Substitutions in a nanobody designed against ribosomal protein uS8m

The starting design is a 124-residue nanobody modelled against the small ribosomal subunit protein uS8m from Schizosaccharomyces. CDR1 lies across the target's helices, CDR2 reaches a neighbouring strand, and CDR3 contacts helix, strand and loop. The structures are computed, and each outcome comes from a model's rating of the interface, unconfirmed by experiment.

Target sequence: MQLHYVFSHLQNSFRARKSLASVPNCNSVLELCAVLYHQGFLSSIQRGDIHGPDALPTITTRQNVATRRLWLGLKYFEGKPVLHYIRAVSKPSRKVNLTPSELLQFAKGRKVSFVNGLEPAEVGIVETKHGIMSIDDAIKNNLGGNVICRVK

Starting nanobody: EVQLVESGGGLVQPGGSLRLSCAASGFGYFFPLMSWVRQAPGKGLEWIGRIILVNEFDYNPSLKSLVTISRDNSKNTLYLQMNSLRAEDTATYYCAKSSYGSDDLEGGGSFSYWGQGTTVTVSS

Numbering runs sequentially along each chain and follows no antibody scheme. The binder's Phe30, Pro32, Leu53 and Val54 cover a patch that includes the target's Leu30, Ala34, Tyr37 and Ile45. Binder Glu56 and Asp58 pair with target Arg47, and binder Lys97 with target Glu31. Each trial modifies the current lead, initially this design, and is compared with it.

Trial 1 combines D58S and Y113R. In the binder, Asp58 forms a salt bridge with target Arg47 and touches Ile59, while Tyr113 rests against target His130 and hydrogen bonds to it. Computed binding goes down. The variant cannot be placed reliably, so its contacts are unknown. Losing either polar interaction could be responsible.

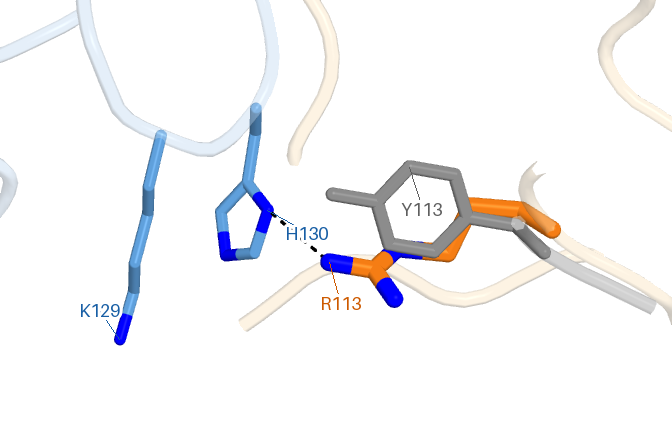
Y113R beside target Lys129 and His130, with the old side chain in gray, the new one in orange and target residues in blue. The close-ups each come from a single predicted structure, whose polar contacts are dashed; only those that persist from model to model count as bonds in the text.

Trial 2 makes Y29D in CDR1, where the tyrosine leans on target His38 and forms a backbone hydrogen bond with Asp137. The modelled interface improves greatly, and this variant becomes the current lead. Asp29 keeps the hydrogen bond and gains a salt bridge to target Lys140, which probably outweighs repulsion from the nearby Asp137. Elsewhere, binder Leu105 picks up a contact with target Thr61.

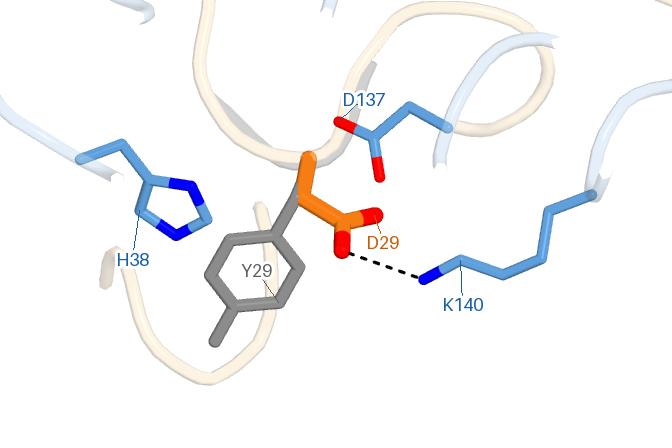
Y29D with target His38, Asp137 and Lys140.

Trial 3 pairs L33I in CDR1 with D104S in CDR3. In the current lead, Leu33 contacts target Leu30, and Asp104 only grazes target Thr60 and Val65. The modelled interaction gets much weaker. Ile33 still meets Leu30, Ser104 has no consistent partner, and binder Asp29 and Leu105 each lose some packing. These modest changes do not explain so large a drop.

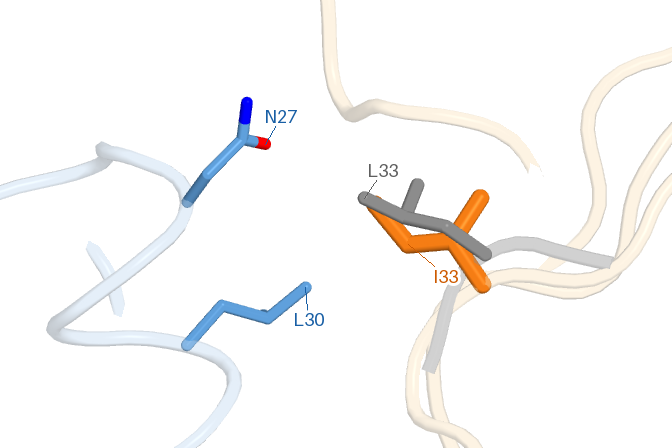
L33I with target Asn27 and Leu30.

Trial 4 tests I52V, shortening a CDR2 side chain that lies against target Arg47. The substitution is predicted to be harmful. Valine still touches Arg47, so no lost partner accounts for this, though one carbon fewer may mean a looser fit.

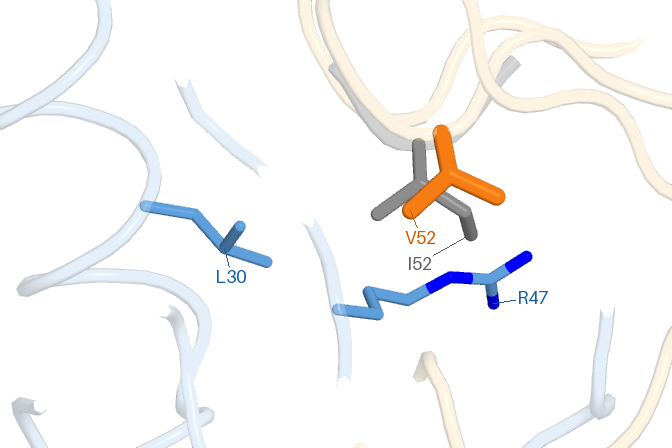
I52V near target Leu30 and Arg47.

Trial 5 introduces F30K and L105Y. Phe30 in CDR1 covers Ala34, Tyr37 and His38 on a target helix, and Leu105 in CDR3 sits along target Thr60, Thr61 and Arg62. Computed binding falls sharply. Lys30 retains only His38, Tyr105 loses Thr61, and binder Asp29 loses its salt bridge. New contacts from binder Phe27 and Glu106 do not compensate. Lysine is probably a poor replacement for a ring on this hydrophobic patch, although the tyrosine may share the blame.

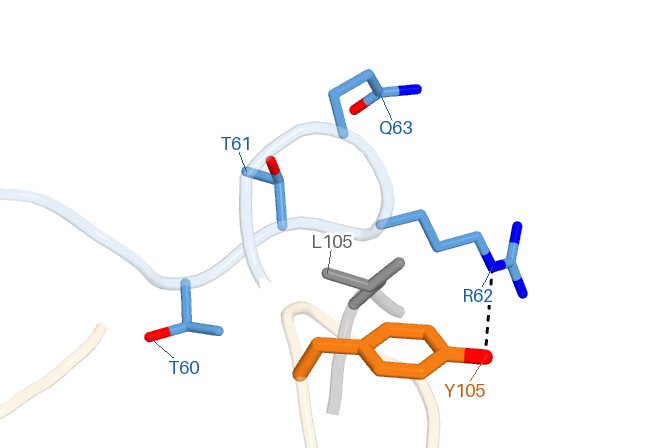
L105Y beside target Thr60, Thr61, Arg62 and Gln63.

Trial 6 joins V54E to E106W. Val54 in CDR2 touches target Tyr37, whereas Glu106 in CDR3 has no stable contact. The variant is expected to be a much weaker binder, and the model finds no dependable placement for it. A charge at a hydrophobic contact is a plausible cause, but the bulky tryptophan could also disturb CDR3.

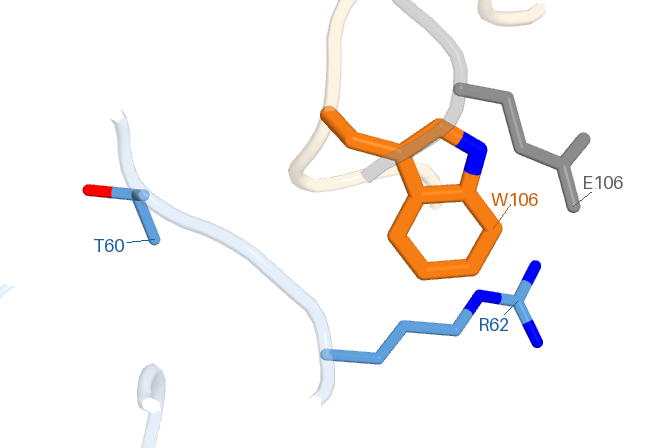
E106W near target Thr60 and Arg62, with the variant laid onto the earlier design's pose.

Trial 7 makes P32K in CDR1, where proline nestles against Leu30 and Glu31 of the target helix. The modelled interface deteriorates severely, leaving the binder's position uncertain. Although lysine could in principle pair with Glu31, the site seems to need proline's compact shape or its restraint on the backbone.

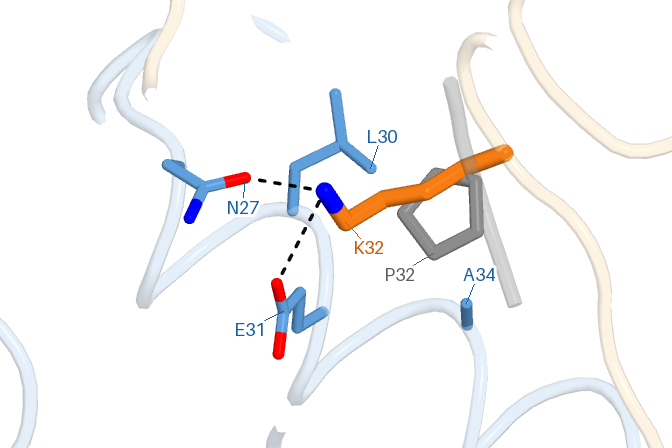
P32K with target Asn27, Leu30, Glu31 and Ala34.

Trial 8 changes CDR3 with L105N and Y113A. Leu105 contacts target Thr60 through Arg62, and Tyr113 supplies packing and a hydrogen bond to target His130. Together they are predicted to be very harmful. Asn105 merely brushes target Asn27, and Ala113 hardly reaches His130. Binder Asp29 also loses its hold on target Asp137, as does binder Val54 on target Tyr37. Removing both contacts probably loosens the wider interface, but their shares cannot be separated.

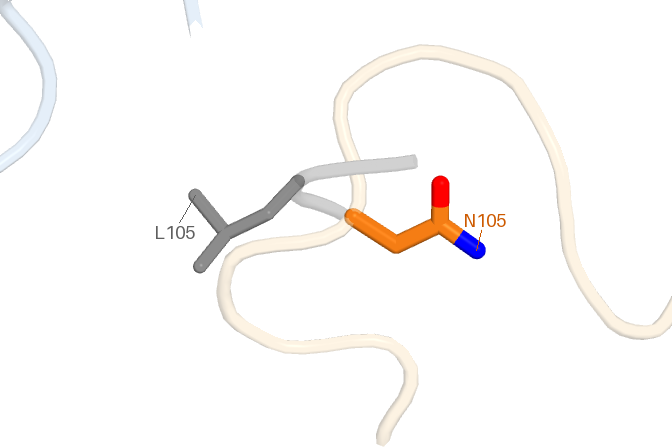
L105N, with the old binder laid onto the new pose and no target residue close enough to draw.

Trial 9 combines G26L and D58V. Gly26 in CDR1 lies just within reach of target His130, Asn141 and Leu143, while Asp58 pairs with target Arg47 and touches Ile59. The modelled interaction gets weaker. The binder shifts, Leu26 settles against His130 and Asn141, and Val58 makes only glancing contact. Binder Asp103 now pairs with Arg47 and hydrogen bonds to target Thr60, but Asp29 moves away from target Asp137. The gains apparently fall short of replacing what is lost.

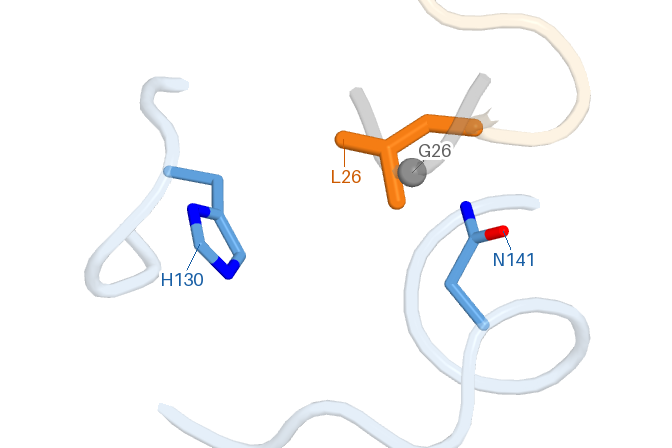
G26L beside target His130 and Asn141.

Trial 10 alters CDR2 with I52L and E56Y. Both original residues lie against target Arg47, and Glu56 adds a salt bridge and a hydrogen bond to its backbone. Computed binding goes down steeply, and no trustworthy arrangement emerges. Removing the charge pair is a likely contributor, although leucine's different branching may matter too.

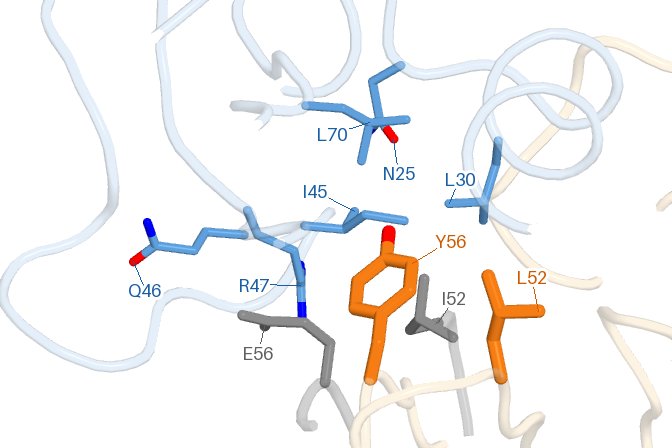
E56Y and I52L among target Asn25, Leu30, Ile45, Gln46, Arg47 and Leu70.

Trial 11 brings L53I and S110G. Leu53 in CDR2 sits among target Leu30, Ala34 and Ile45, while Ser110 in CDR3 makes no lasting contact. The pair is predicted to be helpful, and both join Y29D in the current lead. Ile53 keeps the same partners, Gly110 has none, and binder Leu105 gives up target Thr61. Isoleucine may fit the patch better, or glycine may relax CDR3, but the contacts do not settle it.

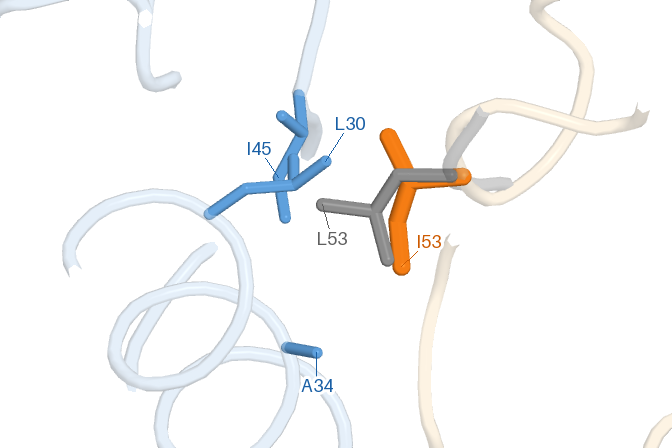
L53I with target Leu30, Ala34 and Ile45.

Trial 12 tests D29F with I52D. Binder Asp29 engages target Lys140 and Asp137, and Ile52 now touches target Leu30 as well as Arg47. The modelled interface deteriorates greatly, and the binding geometry is too uncertain to read. Phenylalanine cannot form the salt bridge, and aspartate may be ill suited to packing beside Leu30, even with an arginine nearby.

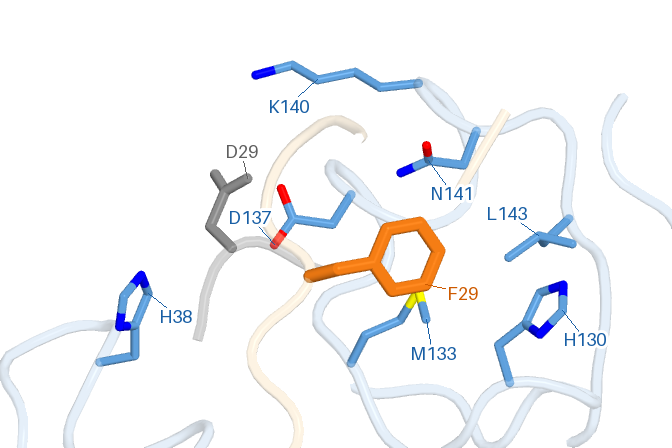
D29F among target His38, His130, Met133, Asp137, Lys140, Asn141 and Leu143.

Trial 13 makes P32M, replacing the proline that now contacts target Leu30, Glu31 and Ala34. This is expected to be a far weaker binder. Methionine keeps the first two partners but misses Ala34, and binder Asp29 loses both its salt bridge and its hydrogen bond. Taken with P32K, this suggests that proline shapes CDR1 in a way that long, flexible side chains do not.

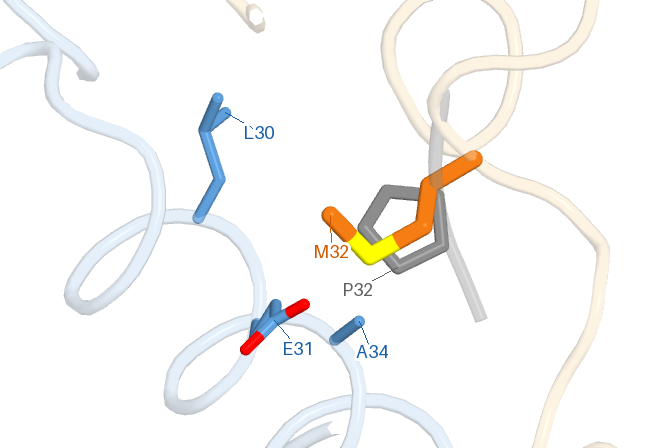
P32M beside target Leu30, Glu31 and Ala34.

Trial 14 pairs V54I with G108I. Binder Val54 rests on target Tyr37, and Gly108 in CDR3 has no regular partner. Computed binding goes up, and the current lead takes on both substitutions. Ile54 reaches target Ile45 as well as Tyr37, while Ile108 finds no steady contact. Binder Asp29 gains target His38, and Ile52 loses target Leu30. Fuller hydrophobic packing at position 54 is a plausible reason, though an indirect effect of Ile108 remains possible.

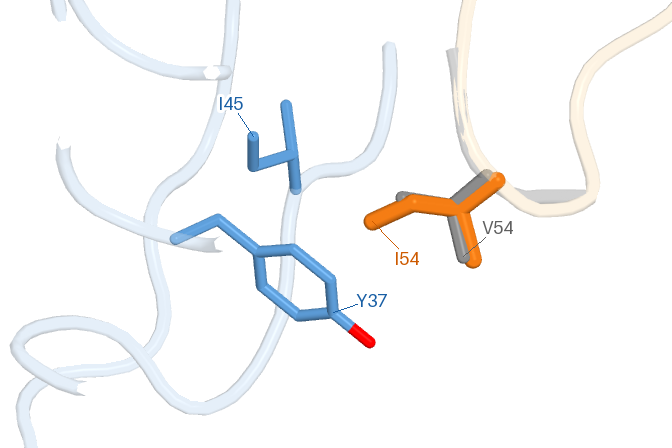
V54I with target Tyr37 and Ile45.

Trial 15 makes D58K in CDR2, where the aspartate pairs with target Arg47 and contacts Ile59. The modelled interaction becomes far weaker. Lys58 loses both contacts and places a positive charge near Arg47. Repulsion probably explains why the loss exceeds those in the trials that included neutral serine or valine here.

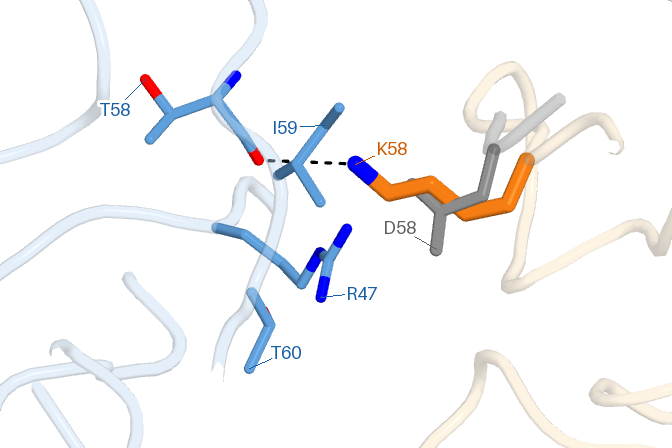
D58K near target Arg47, Thr58, Ile59 and Thr60.

The best design overall comes from trial 14 and carries Y29D, L53I, V54I, G108I and S110G. Its interface is modelled with confidence, and it is predicted to bind much more strongly than the starting design.

Final nanobody: EVQLVESGGGLVQPGGSLRLSCAASGFGDFFPLMSWVRQAPGKGLEWIGRIIIINEFDYNPSLKSLVTISRDNSKNTLYLQMNSLRAEDTATYYCAKSSYGSDDLEGIGGFSYWGQGTTVTVSS

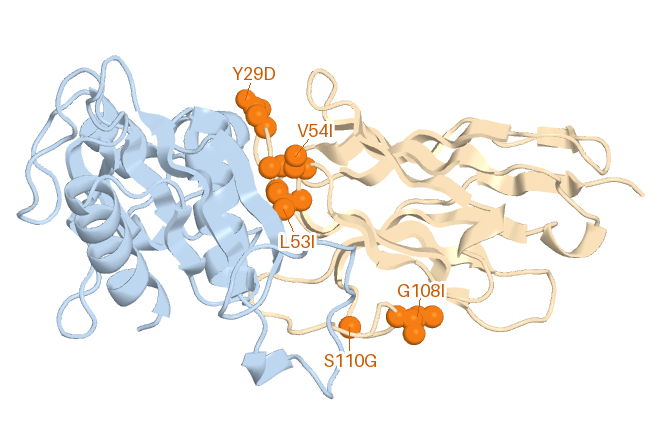
The final complex, with the target in pale blue, the binder in pale orange and side chains that differ from the start as orange spheres.

Against this target, the predictions favor a hydrophobic centre flanked by acidic residues. The binder's aromatic Phe30, rigid Pro32 and branched Ile53 and Ile54 cover target Leu30, Ala34, Tyr37 and Ile45. On one side, binder Asp29 pairs with target Lys140. On the other, binder Glu56 and Asp58 pair with target Arg47, while Ile52 packs against it. CDR3 contributes Tyr113 at target His130 and Leu105 at target Val65, plus the unvaried Lys97 and Tyr100 at target Glu31 and Glu127.

The clearest predicted costs come from replacing binder Pro32 with a long side chain, shortening Ile52 or putting a positive charge at position 58. Less directly, the paired substitutions argue against charges at binder positions 30, 52 and 54, against losing the acids at 29, 56 and 58, and against removing the ring at 113.